A binder for this C-type lectin domain-containing protein from Panagrolaimus faced a surface of mixed chemistry. Aromatic and aliphatic side chains lay among charged and polar ones, spread over helix and loops, and covering the former risked stripping water from the latter with nothing offered in return.

The target sequence was: MALQSKPCPPSWKYYNVTGFCYAVFHDMNWADAEKKCIQEGSHLASIHSEKEGSFVAELAKPFSSTYHHWPSQPFIGLFSIDNGTTWQWTDKTPMDYIRWNIDEPSLSNHEYCGQIWSSEDHFSVKTGQFNNFSCDRVLKSFLCKKLSSLNH

The starting design, a 90-residue minibinder, was: QEHSPQFSPAQLQDLLNFFKKLLPKLEKNMKKEEASSSGSGNGDEGGDDRHDRDRKRNSSGARASQLRLIKALMKALEEELKKAQAEESQ

In silico complex, binder last:
């Protein structure tokens, strides 16, 4: 009887490991991206395991490019209000998992919003690694995350 | 059509309260940075005074950006809260 209800709305993808629904949206800066996620009953995605990071990276992969590099990689819900000293998720979940790209976060550029590498491995950058990026830049994609209807 | 729940007014209010609490922390950090800037009163150290001032000015721009970020999130939450409250009235 699994056909009676869908765990996620149309266009959202269910991940049974986490019990959440995920979707990719496009072409907003970080604050506007979080606003869009909130309008969808969600937040910009928090990442709490390597498996979750790999899953959301695979969702965003069609919109991401090693050639265009970080500007083509999606925003996630990671941010800092103390100049990169501490980082938080917009959904208030604990910072119990973090996977910075090598030498990140770089604090010299005022980049206090997070994104996730969603392309194949490229030199030292690995799929699922985090980068700090400009909150004001418009990115090609961002990831929203919300609880599935199965986990009410 | 949608099976996932929207945020309730209570959930939205809780999120709004969370972000409201970040504003005093941000203001406190700004005051500490201002005090450090004026507290480097042994200006007899040679070398890189110009670099230090440039870093402090850049830090000021970062704090303004972070404040704008939090206010944008709070505005978005206030808008969604009003919408959710109106839906309960129907």
């Amino acid at each position: 009887m699994a056909l009676q209800s869908k765990p996620c709305p149309p266009s959202w993808k269910y991940y049974n490991v986490t019990g959440f629904c995920y979707a990719v949206f496009h072409d907003m800066n970080w604050a506007d991206a979080e606003k869009k996620c909130i309008q969808e009953g969600s937040h910009l995605a928090s990442i709490h395991s390597e498996k979750e990071g790999s899953f959301v990276a695979e969702l965003a992969k069609p919109f991401s490019s090693t050639y265009h590099h970080w500007p083509s990689q999606p925003f996630i819900g990671l941010f800092s209000i103390d100049n990169g000293t501490t980082w938080q998720w917009t959904d208030k979940t604990p910072m119990d998992y973090i996977r910075w790209n090598i030498d990140e976060p770089s604090l010299s550029n005022h980049e206090y919003c997070g994104q996730i590498w969603s392309s194949e491995d490229h030199f030292s950058v690995k799929t699922g690694q985090f980068n700090n990026f400009s909150c004001d830049r418009v990115l090609k994609s961002f990831l929203c995350k919300k609880l599935s209807s199965l986990n009410h | 059509q949608e099976h996932s729940p929207q945020f309730s007014p209570a959930q939205l209010q809780d999120l709004l309260n969370f972000f409201k609490k970040l504003l005093p922390k941000l203001e406190k950090n700004m005051k500490k940075e201002e005090a450090s800037s004026s507290g480097s009163g042994n200006g007899d150290e040679g070398g890189d005074d110009r670099h230090d001032r440039d870093r402090k000015r850049n830090s000021s721009g970062a704090r303004a950006s972070q404040l704008r970020l939090i206010k944008a999130l709070m505005k978005a939450l206030e808008e969604e809260l009003k919408k959710a409250q109106a839906e309960e009235s129907q």

All structures and binding outcomes described here were computed, and none was measured.

The binder met the target with a loop and two helices. Its loop laid F7 against target I38, G41 and S42, its first helix ran past target K92, F79 and I81, and its second stretched from target H110 across W30 to Q39. Each candidate carried one or more swaps made on the template, the best design up to that point.

Q66N/E79F scored far below the starting design. In the second helix, Q66 had rested against target I81 and Y112 and hydrogen-bonded to target N83, whereas the shorter asparagine only grazed that region. Phenylalanine at 79 gave up a salt bridge to target K35 and found no lasting partner. Either loss could have been responsible.

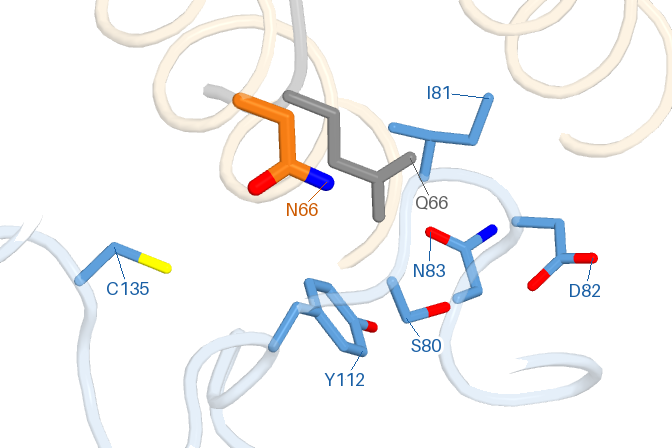
Q66N is shown near target I81, N83 and Y112, with the old side chain gray, the new one orange and target residues blue. In every panel, a dashed line is a polar contact in that particular model; the text follows the consensus of the predictions, so the two can differ.

L26I ranked higher than the starting design and became the template. Both side chains packed from the first helix against target I81. Moving the branch closer to the backbone may have refined the fit, although the unchanged contact offered no clear explanation.

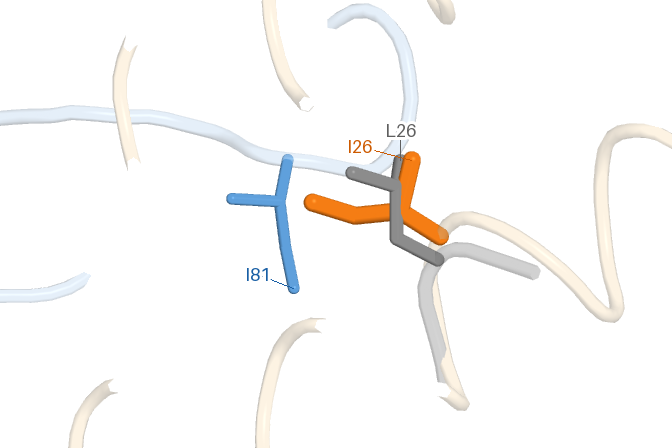
L26I is shown beside target I81.

A62G/A76L was predicted to bind far worse than the new template. Glycine exchanged packing against target H110 for a backbone hydrogen bond, and leucine met target K35 as alanine had. Elsewhere, binder S65 gained a hydrogen bond to target D136, while binder F19 left target T90. Glycine may have loosened the second helix, or leucine may have been too bulky.

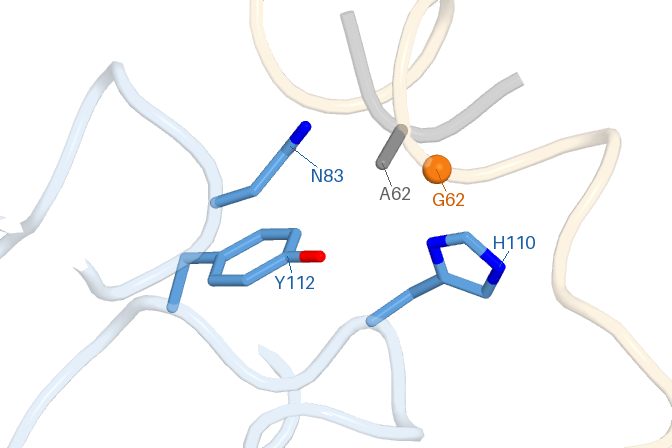
A62G is shown with target N83, H110 and Y112.

F7P/N58R ranked far lower than the template. The loop's F7 had spread over target I38, G41, S42 and H43, while N58 in the second helix only brushed target H110. The candidate could not be placed reliably on the target. Loss of the ring seemed the likelier cause, though the pair did not isolate it.

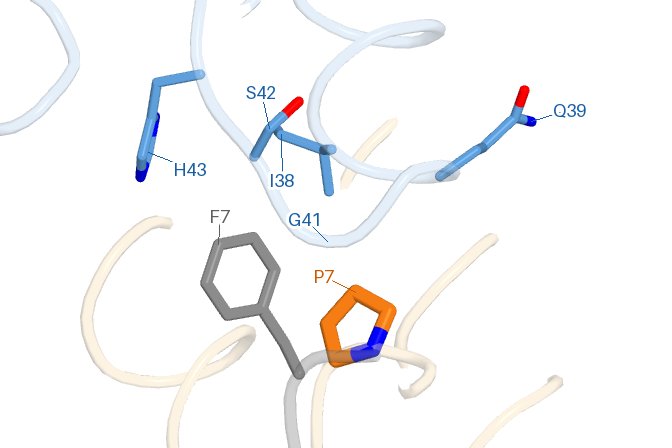
F7P is shown with target I38, G41, S42 and H43.

N58H scored about level with the template, which was retained. Histidine lost the faint contact with target H110, suggesting that it had contributed little.

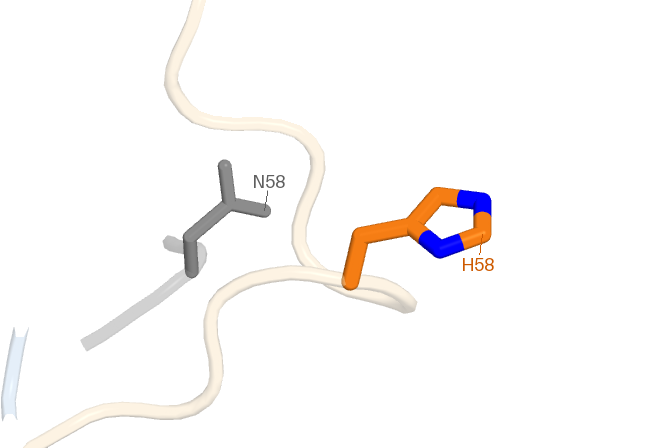
N58H is shown with the old binder laid onto the new pose and no target residue close enough to draw.

With F7L, the design scored far below the template. Leucine kept target G41 but no longer covered I38, S42 or H43, and binder Q66 lost its hydrogen bond to target N83. New contacts from binder P5, Q6 and S65 did not compensate. This patch appeared to need the broad, flat face of the ring, beyond hydrophobicity alone.

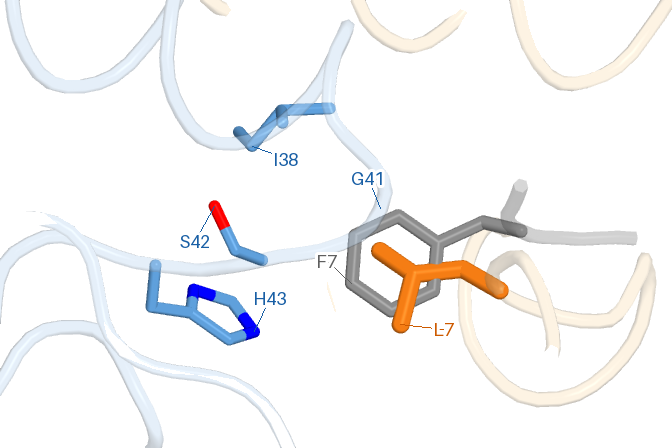
F7L is shown against target I38, G41, S42 and H43.

Q6E was predicted to bind worse. The loop glutamine had skimmed target Q39 and G41, and glutamate held no stable contact, although binder S65 gained a hydrogen bond to target D136. As the two side chains are similar in size, repulsion from nearby target E40 was a plausible cause.

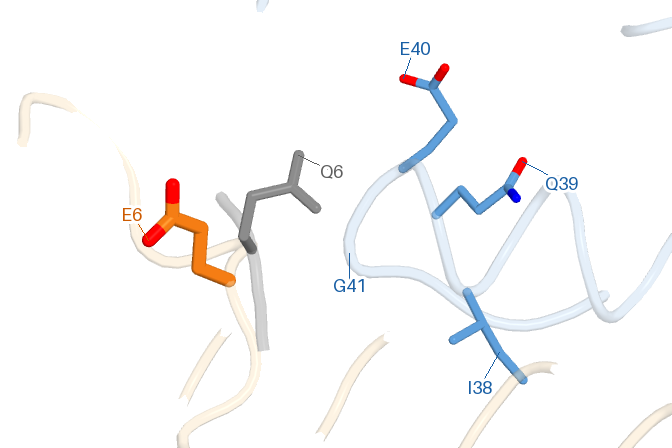
Q6E is shown near target Q39, E40 and G41.

L73Y ranked far lower. From the second helix, L73 had nestled against target W30 and E34, and with tyrosine there no dependable model of the complex emerged. The space probably could not accommodate a larger, rigid ring tipped with a hydroxyl.

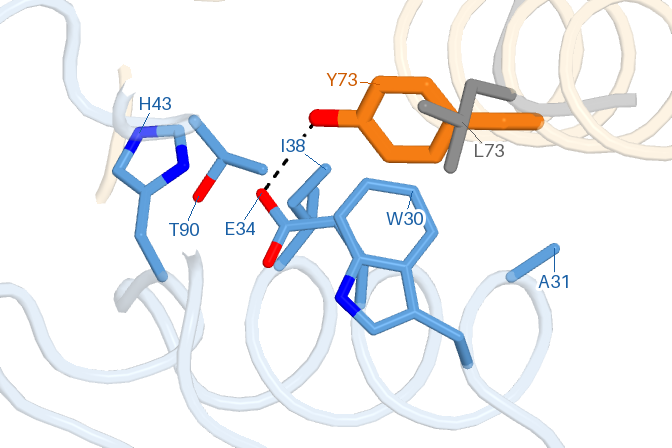
L73Y is shown among target W30, A31, E34 and I38.

The candidate L22N/S37L scored far below the template. In the first helix, L22 had covered target F79 and I81, whereas S37 had no regular partner. The modelled binding arrangement became uncertain, perhaps because a polar amide was a poor match for those nonpolar side chains, though S37L could have contributed.

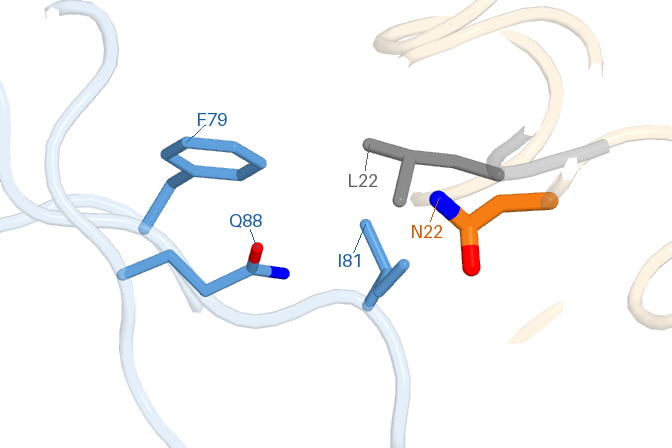
L22N is shown with target F79, I81 and Q88.

For F7M/K25Y, predicted binding was far worse. The swaps removed the loop's ring from the patch around target G41 and replaced a first-helix lysine that had leaned on target I81. No reliable placement was found, so new contacts could not be read. The result agreed with the other F7 swaps without clearing K25Y.

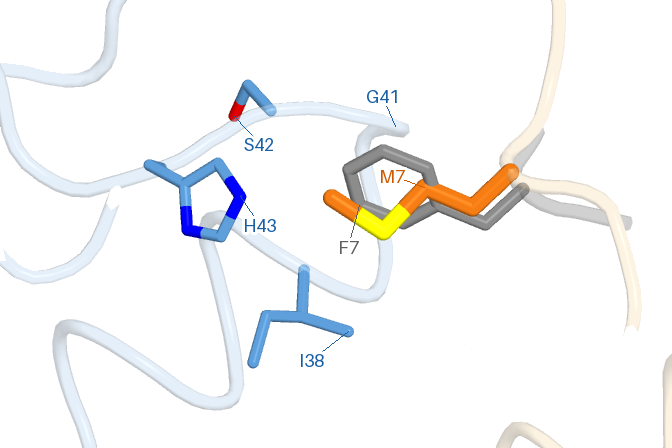
F7M is shown beside target I38, G41, S42 and H43.

L77A/E80H ranked lower. Late in the second helix, alanine no longer reached target I38 as leucine had, while histidine preserved glutamate's packing against target I38 and Q39. Binder L15 picked up contact with I38, and binder F19 lost target T90. Thinner hydrophobic cover at 77 may have mattered, as may the lost charge at 80.

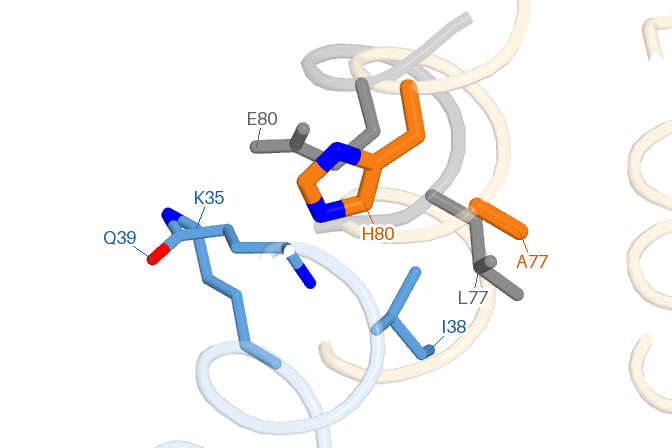
L77A/E80H is shown with target K35, I38 and Q39.

L69F scored below the template. This second-helix leucine had fitted against target W30, A31 and C135. Phenylalanine kept W30 and C135 but traded A31 for target F79, suggesting that the hollow could admit a ring yet suited the smaller, branched shape better.

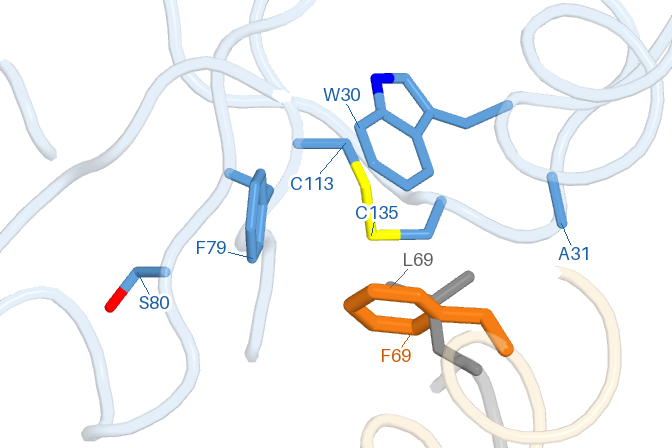
L69F is shown among target W30, A31, F79 and C135.

L15I/F19R was predicted to bind far worse. Along the first helix, L15 had lain against target H43 and K92, and F19 against target F79 and T90. The new complex was too uncertain to interpret. Burying arginine's charge in place of a ring could have been costly, but the altered branching at 15 was not tested separately.

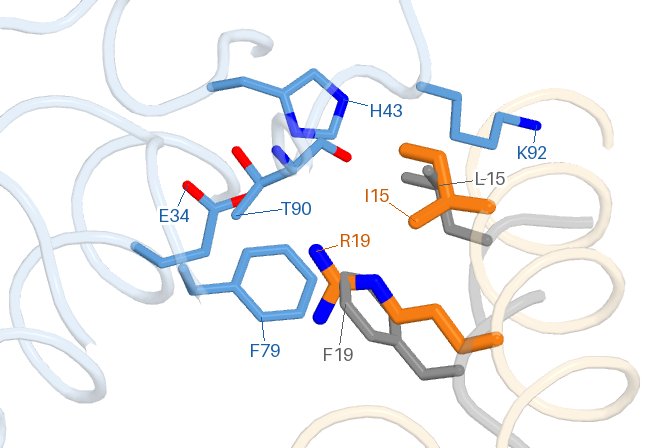
L15I/F19R, laid onto the earlier design's pose, is shown with target H43, F79, T90 and K92.

The pair L22N/L77M ranked far lower. The leucines had packed against target F79 and I81 from position 22 and target I38 from position 77, and without them the binder had no well-defined position. A second such result with L22N strengthened the case for a nonpolar residue there, though again another swap accompanied it.

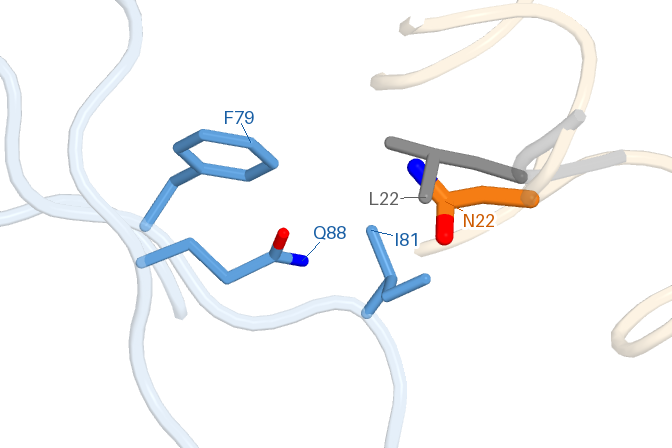
L22N is shown near target F79, I81 and Q88.

R63D/K83L scored above the template and replaced it, with L26I carried along. In the second helix, R63 had hydrogen-bonded to the backbone of target I81 and packed against target D82, whereas aspartate merely grazed target N83. Binder position 83 made no persistent contact before or after. In the distant loop, binder H3 settled onto target Q39, and Q6 onto target E40 and G41. A subtle reseating may have helped, but the local contacts did not explain the gain, and neither swap could be credited alone.

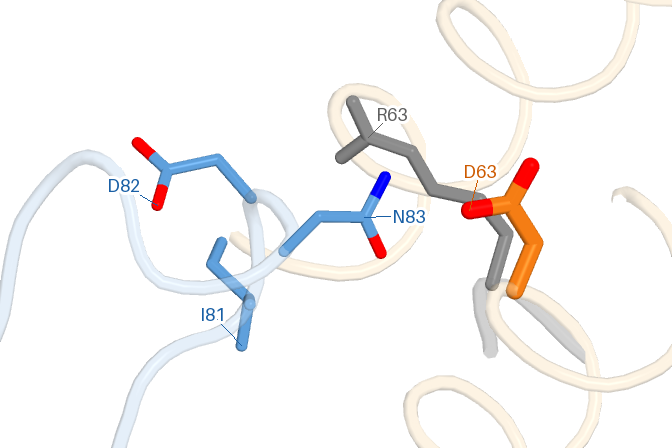
R63D is shown with target I81, D82 and N83.

L15R/L77I ranked lower than this template. Arginine stayed against target H43 and added hydrogen bonds to it and to the backbone of target T90, but gave up leucine's packing on target K92. Isoleucine still touched target I38. Binder F19 and I70 lost target T90 and F79, respectively, so the new polar bonds may not have repaid the lost packing.

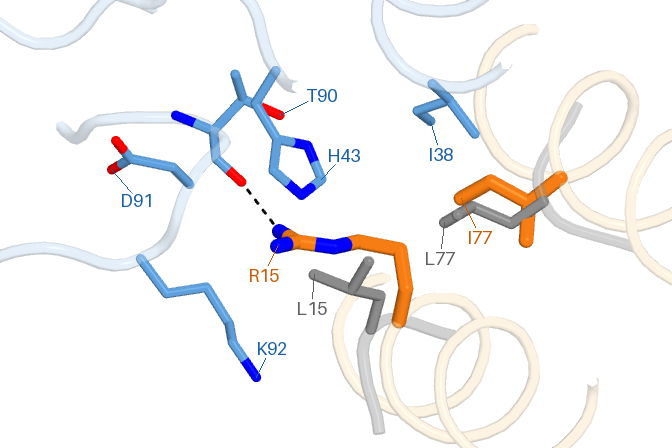
L15R/L77I is shown with target I38, H43, T90 and K92.

L69K scored far below the template. Leucine had sat against target W30, C113 and C135. Lysine kept W30 and C135 and hydrogen-bonded to the backbone of target S80 and Y112, but the binder shifted, its H3 leaving target Q39 and its E80 leaving target I38. Those bonds probably could not pay for partly burying a charge.

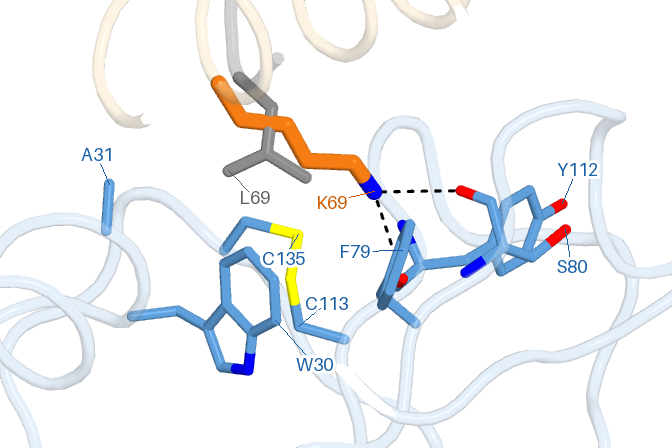
L69K is shown among target W30, S80, Y112 and C135.

The best design overall carried L26I/R63D/K83L. It ranked far higher than the start, and its interface was predicted with confidence.

Its sequence was: QEHSPQFSPAQLQDLLNFFKKLLPKIEKNMKKEEASSSGSGNGDEGGDDRHDRDRKRNSSGADASQLRLIKALMKALEEELKLAQAEESQ

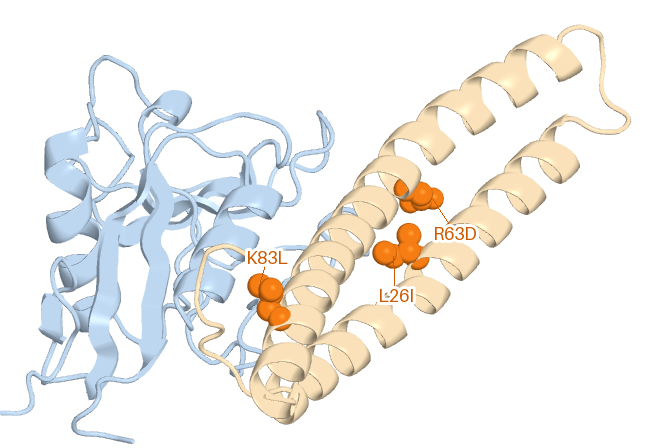
The whole final complex is shown with the target pale blue, the binder pale orange and the side chains of L26I/R63D/K83L as orange spheres.

The predictions favored a binder with closely fitted nonpolar side chains. Single swaps supported phenylalanine at 7 over target I38, G41 and S42, isoleucine at 26 against target I81, and leucines at 69 and 73 beside target W30. Paired swaps pointed less firmly to keeping binder L15, F19, L22 and L77, the alanines at 62 and 76, and the favorable combination of D63 and L83. Around this core, the best model retained hydrogen bonds from Q66 to target D82 and N83, and salt bridges from binder D14, R68 and E79 to target K92, D136 and K35, respectively. The predictions disfavored removing the ring at 7, putting rings at 69 or 73, and introducing negative charge at 6 or positive charge at 69. Candidates that gained hydrogen bonds at the expense of packing repeatedly ranked lower.